# Editing a helical minibinder against a Biomphalaria cerebellin-1-like protein

The target was a cerebellin-1-like protein from the snail Biomphalaria, possibly a single domain of it. The binding site spanned strands and neighbouring loops. Every structure and binding outcome described here was computed rather than measured.

Target sequence: MWTVGLFCLLFCSLSATTAQEECVDESAVISSVGITNIRVVQQGQILKYQKINANLGNGYDSNTGIFTAPRAGVYTVYLNGRSQKDKELYMALYLNNNKQRIMTIFTSVNNKHGRTNNSATLKLNKGDRLYVKAERDSYLWAEEDNTFNSMTIQRVAFS

Starting binder, 72 residues: SEAEDALIEATNAATSILARILKTLYRQLDKAEDQGADPEVIQRLKDQIDAVLKIYIGVDKAFDKGLEIINQ

Computed backbone of the complex, before any changes:
């Protein structure tokens, strides 16, 4: 009776420790990327964000412009755009080979640099690909020491 | 490949120069507008910016064509 009680307390202690370690062992997945120069992105091209502010989980590849989800979960994507003066910016977020746009950002204003942003929250499986394409020729503005054209992808929940 | 890397480097160099030229022209346009320059001066600066943007697009199109040729 006494030895069984002691064994149960020891086993419960080990189980609690293991559960606690599993709860805190989740790796963060966040990519924060930007474009730091004046650019023109032609219709149909994938935007390649060259400045890496954060890439925890290594999901974003700046050479291809493609984010590959390293873990399943719920993700939020935030897009910011700023156009050259008098010029258009029209871009869309895509998933895998799906034809439907997840979301768009658009600005076409006169006599100033346009500004646009949007966000979407969606469920991803491991290996799902997100990327931004120019729907029309897009004229990106940049200033020294400031990043206006950016994307943030963050895993915000487990599935 | 070595040919792809050379094409990428040349294209990036060209577009970086064009981006610097654009920054200068946009700065000149802003200054002209702030000083109340004649509309014809402002329009000429806008036309110069558009000409440089067309060259930028041409460089990107030449890159795409060059990459296609290399990968034949």
């Amino acid at each position: 009776m006494w030895t069984v009680g002691l064994f149960c307390l020891l086993f419960c202690s080990l189980s609690a420790t293991t559960a606690q370690e599993e709860c805190v062992d989740e790796s963060a997945v966040i990519s924060s990327v930007g474009i730091t120069n004046i650019r023109v992105v032609q219709q149909g091209q994938i935007l390649k964000y060259q400045k890496i502010n954060a890439n925890l989980g290594n999901g974003y590849d700046s050479n291809t412009g493609i984010f590959t989800a390293p873990r399943a979960g719920v993700y939020t994507v935030y897009l910011n755009g700023r156009s050259q003066k008098d010029k258009e910016l029209y871009m869309a977020l895509y998933l895998n080979n799906n034809k439907q746009r997840i979301m768009t950002i658009f600005t076409s204003v006169n006599n100033k640099h346009g500004r646009t942003n949007n966000s979407a929250t969606l469920k991803l499986n491991k290996g799902d690909r997100l990327y931004v394409k120019a729907e029309r020729d897009s004229y990106l503005w940049a200033e020294e020491d400031n990043t206006f054209n950016s994307m943030t992808i963050q895993r915000v929940a487990f599935s | 490949s070595e040919a792809e890397d050379a094409l990428i480097e040349a294209t990036n160099a060209a577009t970086s120069i064009l981006a610097r030229i654009l920054k200068t022209l946009y700065r000149q346009l802003d200054k002209a507008e702030d000083q109340g320059a004649d509309p014809e001066v402002i329009q000429r600066l806008k036309d110069q910016i558009d000409a440089v943007l067309k060259i930028y697009i041409g460089v990107d199109k030449a890159f795409d064509k060059g990459l296609e040729i290399i990968n034949q």

In the starting model, binder helix 1 lay against target Ile38, Gln84, Lys85 and Trp141, and helix 2 against target Arg39, Val40, Gln42, Asp86, Lys87 and Tyr139. A script edited the binder, building each variant on the best design so far, called the parent. Below, edited residues always belong to the binder and their contact partners to the target.

## The strand at target Arg39 and Val40

Variant 1 combined K23H and Y56F. Lys23 grazed Ile38 and Glu144, and Tyr56 packed against Arg39 and Val40. After these edits, predicted affinity was far lower than the parent's. No reliable complex emerged, so the loss could not be traced to either edit.

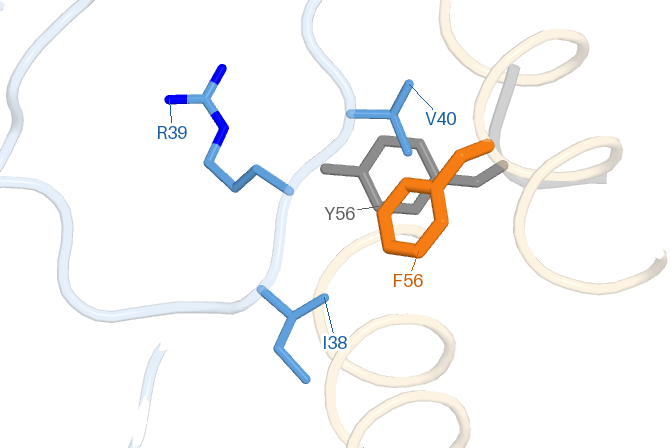
Y56F on the parent's pose near target Ile38, Arg39 and Val40, with the old side chain gray, the new one orange and target residues blue. Only one of the repeated predictions is pictured each time, with dashes for its possible hydrogen bonds; the text goes by what most predictions agree on, which may be fewer bonds.

Variant 2 paired Y56H with D64Q, replacing the ring against Arg39 and Val40 and an aspartate that brushed Gln45. For this pair, predicted binding was much lower. The binder could not be placed with confidence, leaving the cause open.

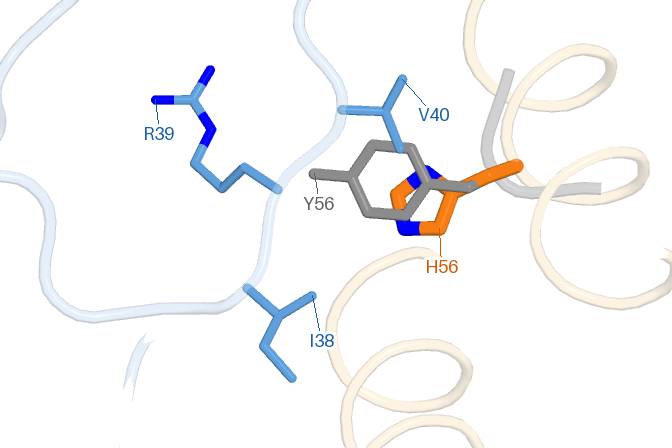
Y56H overlaid on the parent's pose, with target Ile38, Arg39 and Val40.

Variant 3 carried L22P and D60N. Leu22 rested on Ile38, while Asp60 lay at the edge of Val40 and Gln42. When these edits entered the binder, predicted affinity fell sharply, and no dependable pose was found. Proline lacks the backbone NH that a helix needs and may have distorted helix 1.

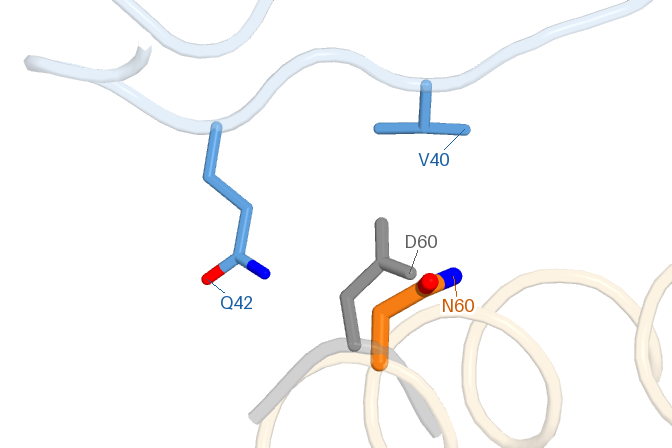
D60N overlaid on the parent's pose, with target Val40 and Gln42.

Variant 4 introduced Y56R and K61E, where Tyr56 met Arg39 and Val40 and Lys61 leaned on Gln42. After the edits, predicted affinity was far lower and the binding mode was uncertain. An arginine facing target Arg39 could have been repelled, although K61E may also have contributed.

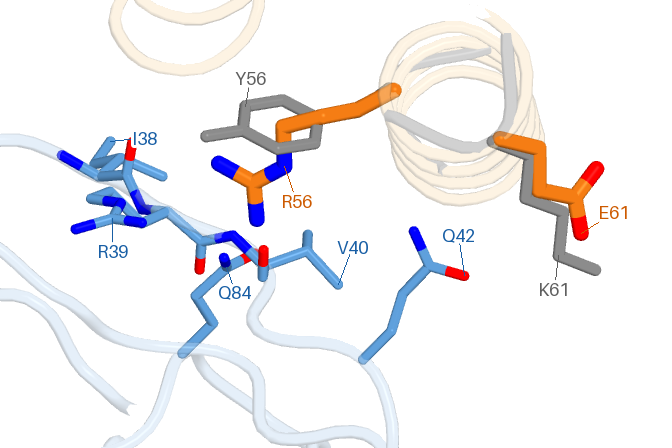
Y56R and K61E overlaid on the parent's pose, with target Arg39, Val40 and Gln42.

Variant 5 combined S16K, L53N and Y56D. Ser16 skimmed Asn37, Leu53 packed against Lys87 and Tyr139, and Tyr56 against Arg39 and Val40. For this set, predicted binding was higher, and the variant became the parent.

Asp56 formed a salt bridge with Arg39, as did the unedited binder Asp60. Asn53 hydrogen-bonded to Gln84 and packed against Val40 and Tyr139, while Lys16 still only skimmed Asn37. Binder Thr15 and Ala19 settled onto Arg39 and Asn37, respectively, and binder Lys61 left Gln42. A short acid probably complemented the arginine and let helix 1 approach, but the edits could not be credited separately.

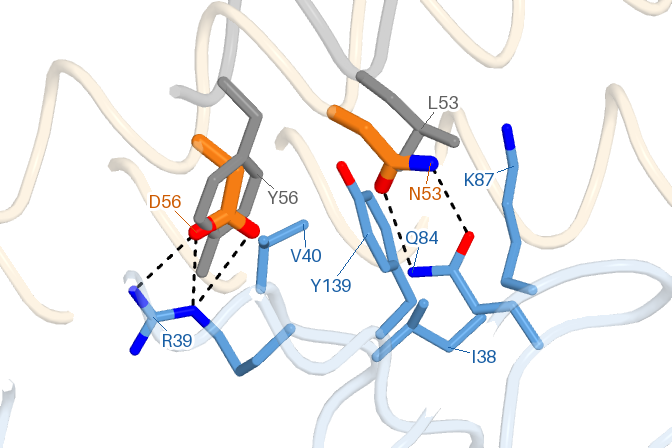
L53N and Y56D with target Arg39, Val40, Gln84, Lys87 and Tyr139.

## The patch around target Gln84 and Trp141, and the adjoining strand

Variant 6 carried Y26V, I57Y and D64S. Tyr26 hydrogen-bonded to Gln84 and packed against Gln84, Lys85 and Trp141. Ile57 sat on Val40, and Asp64 brushed Gln45. When these edits were made, predicted affinity fell steeply, with no trustworthy pose. Valine has neither tyrosine's reach nor its hydroxyl, which may account for part of the loss.

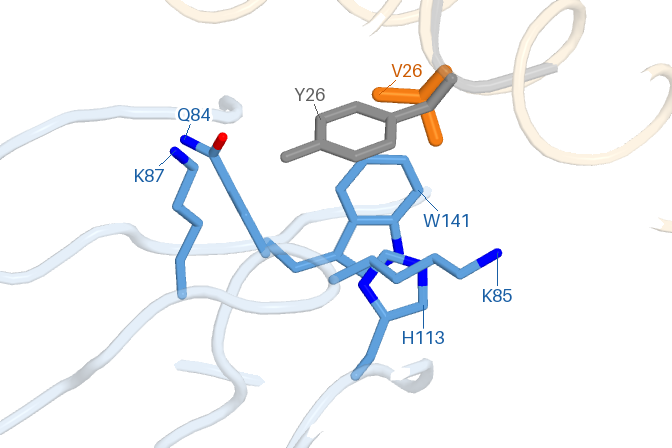
Y26V overlaid on the parent's pose, with target Gln84, Lys85 and Trp141.

Variant 7 joined Y26E, at the same tyrosine, to K46M, at a lysine now only marginally in contact with Asp86. After these edits, predicted affinity was much lower, and the complex was poorly defined. Glutamate might pair with target Lys85, but it presumably could not replace a ring against Trp141.

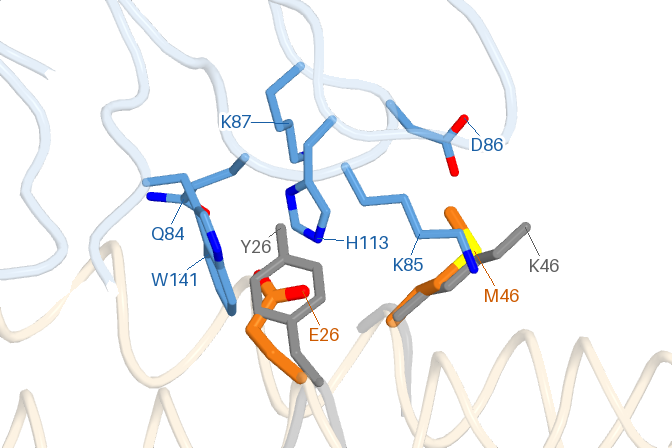
Y26E and K46M overlaid on the parent's pose, with target Gln84, Lys85, Asp86 and Trp141.

Variant 8 combined T15Q, N53F and D56Q. Thr15 packed against Arg39, Asp56 was salt-bridged to it, and Asn53 bonded to Gln84 beside Val40 and Tyr139. For this combination, predicted binding was lower. Gln15 stayed on Arg39. Phe53 packed broadly against Ile38, Val40, Gln84 and Tyr139 but made no hydrogen bond. Gln56 traded the salt bridge for hydrogen bonds to the backbone of Ile38 and Val40, and binder Glu33 lost its pairing with Lys85. The new contacts apparently did not repay the polar ones lost.

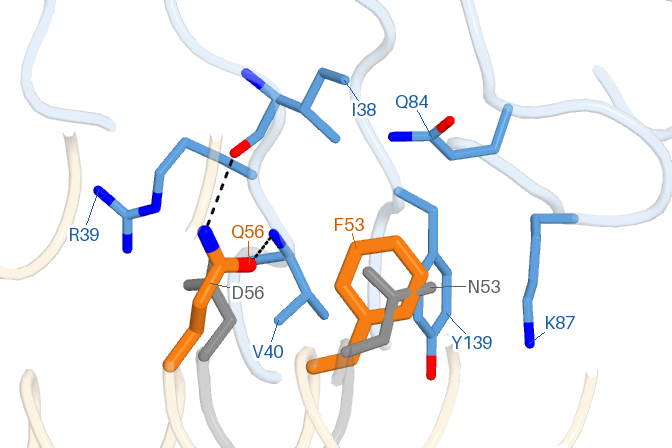
N53F and D56Q with target Ile38, Arg39, Val40, Gln84 and Tyr139.

Variant 9 paired I8Y with Y26V. Ile8 scarcely reached Asn63, whereas Tyr26 lay on Gln84, Lys85 and Trp141. When the pair was introduced, predicted affinity dropped sharply and no convincing pose remained. Sharing Y26V with variant 6 made removal of the tyrosine the likelier cause.

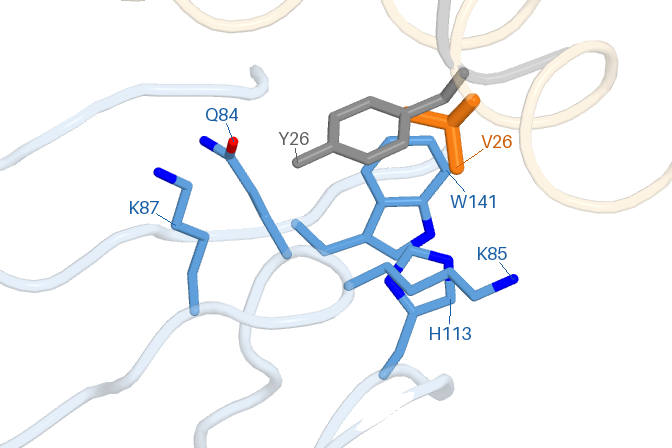
Y26V with target Gln84, Lys85 and Trp141.

Variant 10 carried Y26H, E33W and D56Y, replacing that tyrosine and the acids paired with Lys85 and Arg39. After these edits, predicted affinity was far lower. His26 kept the tyrosine's contacts, including the hydrogen bond, but Trp33 only grazed Lys85 and Asn111. Tyr56 packed against Arg39 and Val40, while binder Thr15, Ala19 and Asp60 lost the contacts gained in variant 5. Binder Lys46, Ile57 and Lys61 reached Asn111, Asp137 and Gln42, respectively. The missing salt bridges were a plausible cause, so histidine itself could not be judged.

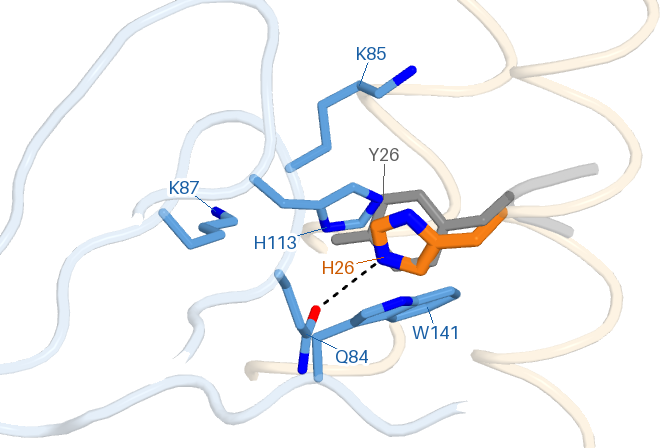
Y26H with target Gln84, Lys85 and Trp141.

Variant 11 combined K16S, N53E and D56Y. Lys16 skimmed Asn37, Asn53 bonded to Gln84, and Asp56 paired with Arg39. For these edits, predicted binding was lower. Ser16 had no lasting contact, while Glu53 kept the asparagine's contacts and added a salt bridge to Lys87. Tyr56 again lay on Arg39 and Val40, binder Lys61 returned to Gln42, and binder Thr15, Ala19 and Asp60 again disengaged. This repetition suggested that the bulky ring kept its neighbours away from Arg39 and Asn37.

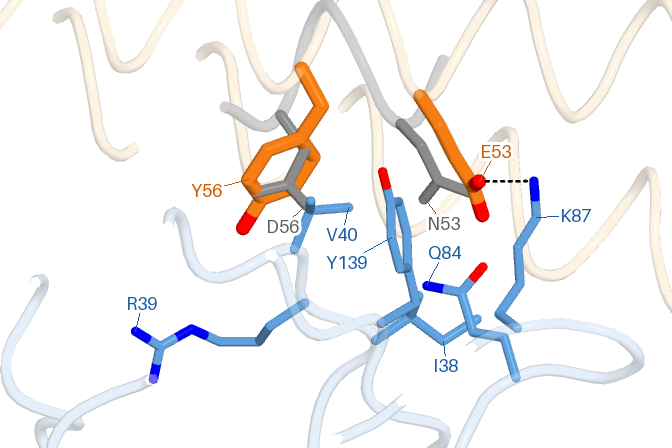
N53E and D56Y with target Arg39, Val40, Gln84, Lys87 and Tyr139.

## The rim at target Arg39, Lys48 and Lys85

Variant 12 introduced D60S and F63H. Asp60 was salt-bridged to Arg39, and Phe63 lightly touched Lys48. When these edits entered the binder, predicted affinity rose, and the variant became the parent. Ser60 hydrogen-bonded to Arg39, while His63 remained peripheral. The contacts did not clearly explain the gain. With binder Asp56 already pairing with the arginine, a neutral partner may have sufficed and eased repulsion between neighbouring acids.

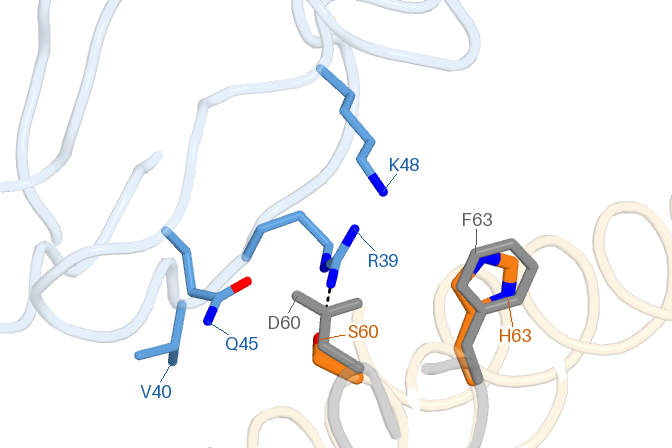
D60S and F63H with target Arg39, Val40, Gln45 and Lys48.

Variant 13 carried K16T, E33Q and D50E. Lys16 skimmed Asn37, and Glu33 and Asp50 formed salt bridges with Lys85 and Lys87, respectively. After these edits, predicted affinity was lower. Thr16 gained a hydrogen bond to Asn37, but Gln33 only brushed Lys85 and Glu50 had no stable partner. Binder Asn12 also lost the hydrogen bond to Gln50 seen in the parent. Charge seemed to matter at position 33, and side-chain length at position 50.

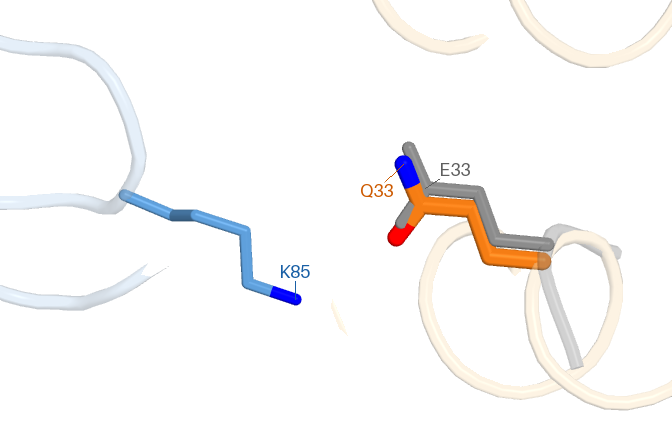
E33Q with target Lys85.

## Packing around target Ile38, Val40 and Gln84

Variant 14 combined N12L, Y26R and D64L. Asn12 bonded to Gln50, Tyr26 lay on Gln84, Lys85 and Trp141, and Asp64 brushed Gln45 and Lys48. For this set, predicted binding was much lower, and no reliable placement was obtained. Leucine could not keep the bond to Gln50, and arginine may have been unwelcome beside target Lys85.

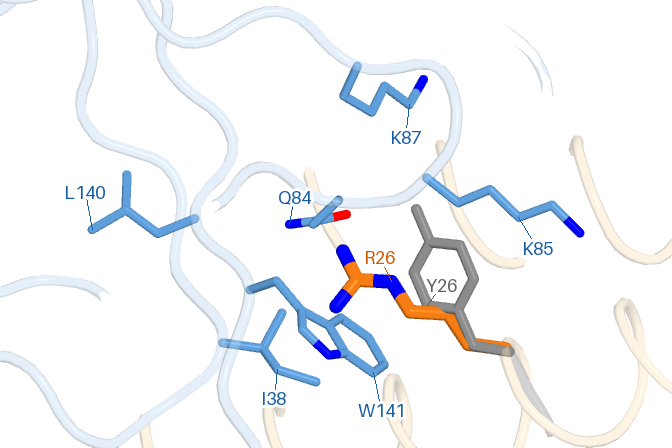
Y26R overlaid on the parent's pose, with target Gln84, Lys85, Lys87 and Trp141.

Variant 15 paired L22V, at the leucine on Ile38, with Y26W, at the tyrosine bonded to Gln84. When both were introduced, predicted affinity fell steeply. Val22 still met Ile38, now joined by binder Lys23. Trp26 kept the hydrogen bond and lay against Lys85 and Trp141, but no longer packed on Gln84. These modest changes hardly explained so large a loss, though a poorer fit or valine's weak helix propensity may have contributed.

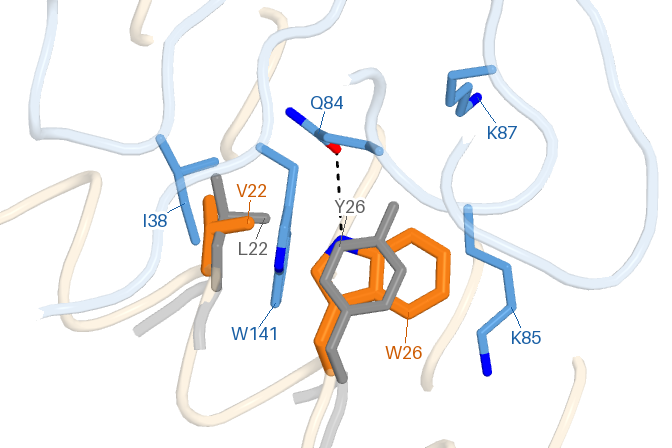
L22V and Y26W with target Ile38, Gln84, Lys85 and Trp141.

Variant 16 carried T15N and I57G, where Thr15 rested on Arg39 and Ile57 on Val40. After these edits, predicted affinity was lower. Asn15 stayed on Arg39, but Gly57 made only faint contact with Val40 and Gln42. Binder Asp56 lost the packing on Val40 it had in the parent, and binder Asn12 left Gln50, although binder Asp64 gained a salt bridge to Lys48. Glycine probably uncovered the valine and loosened helix 2.

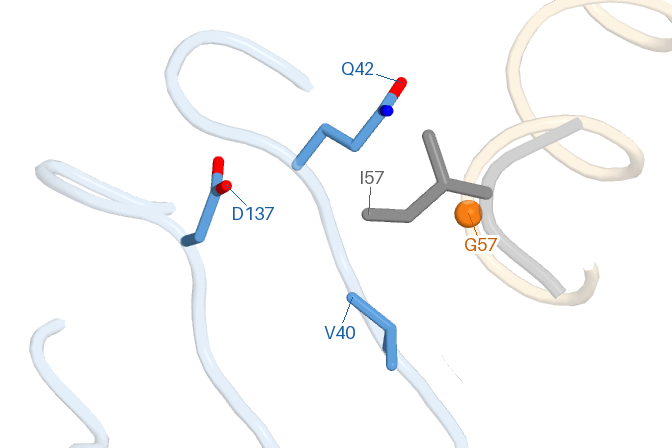
I57G with target Val40, Gln42 and Asp137.

Variant 17 joined Y26F to I49M. Tyr26 hydrogen-bonded to Gln84, which Ile49 only grazed. For this pair, predicted binding was far lower, with no credible pose. Phenylalanine keeps the ring but lacks the hydroxyl, suggesting that the hydrogen bond mattered, though I49M could not be excluded.

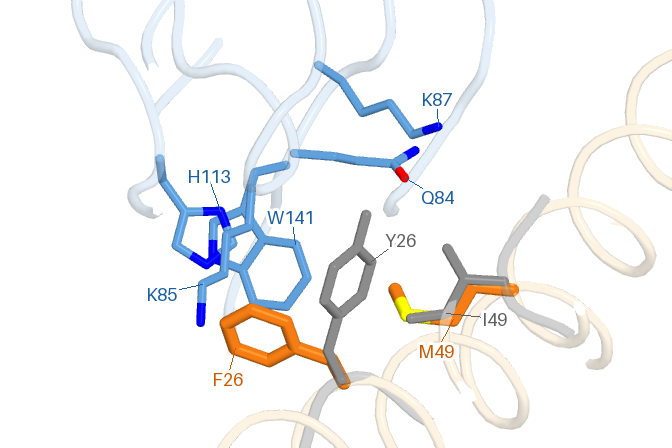
Y26F and I49M overlaid on the parent's pose, with target Gln84, Lys85 and Trp141.

Variant 18 combined R20K, K23I and N53L. Arg20 had no persistent contact, Lys23 grazed Ile38 and Glu144, and Asn53 bonded to Gln84. When these edits were made, predicted affinity fell. Lys20 stayed unengaged, Ile23 packed against Ile38 and Trp141, and Leu53 lay on Val40, Gln84 and Tyr139 without a hydrogen bond. Binder Ala19, Tyr26 and Asp56 lost packing on Ile38, Lys85 and Val40, respectively. The added hydrophobic contact seemed to come at the expense of the surrounding fit.

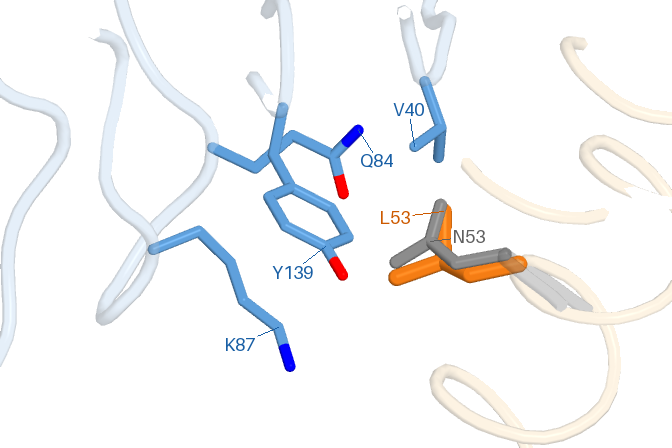
N53L with target Val40, Gln84, Lys87 and Tyr139.

Variant 19 carried N53F and S60Y, replacing the residues hydrogen-bonded to Gln84 and Arg39. After these edits, predicted affinity was far lower and the pose was unresolved. Phe53 had been accommodated, at a smaller loss, in variant 8, so crowding by Tyr60 may have deepened the drop.

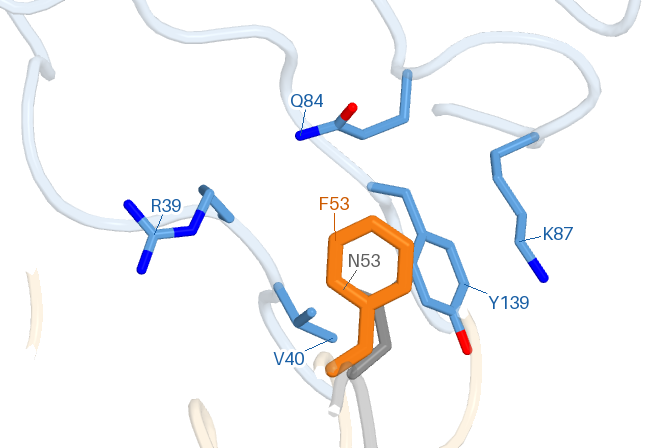
N53F overlaid on the parent's pose, with target Val40, Gln84 and Tyr139.

## The interface as a whole

The best design was variant 12, carrying S16K, L53N, Y56D, D60S and F63H. Its predicted binding was far better than that of the starting binder, and its interface was modelled with confidence.

Final sequence: SEAEDALIEATNAATKILARILKTLYRQLDKAEDQGADPEVIQRLKDQIDAVNKIDIGVSKAHDKGLEIINQ

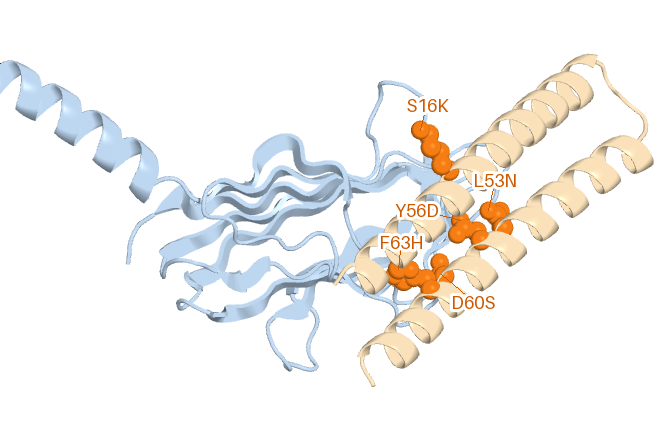
The final complex, with the target pale blue, the binder pale orange and side chains that differ from the start as orange spheres.

Since no edit was tested alone, the preferences at each position are inferences. Around target Arg39, the predictions favored small side chains: an acid at binder position 56, serine at 60 and threonine at 15. Target Gln84 was best served by hydrogen bonds from binder Asn53 and Tyr26. The tyrosine also covered target Lys85 and Trp141, and every variant that replaced it was predicted to bind far worse.

The favored design also kept binder Ala19 and Leu22 on target Ile38, Ile57 on Val40, and Asn12 bonded to Gln50. Binder Asp30 and Glu33 paired with target Lys85, and Asp50 with Lys87. The predictions argued against bulky or positive residues facing Arg39, hydrophobic residues at position 53, neutralizing Glu33 or lengthening Asp50, and proline or glycine at the helical contacts.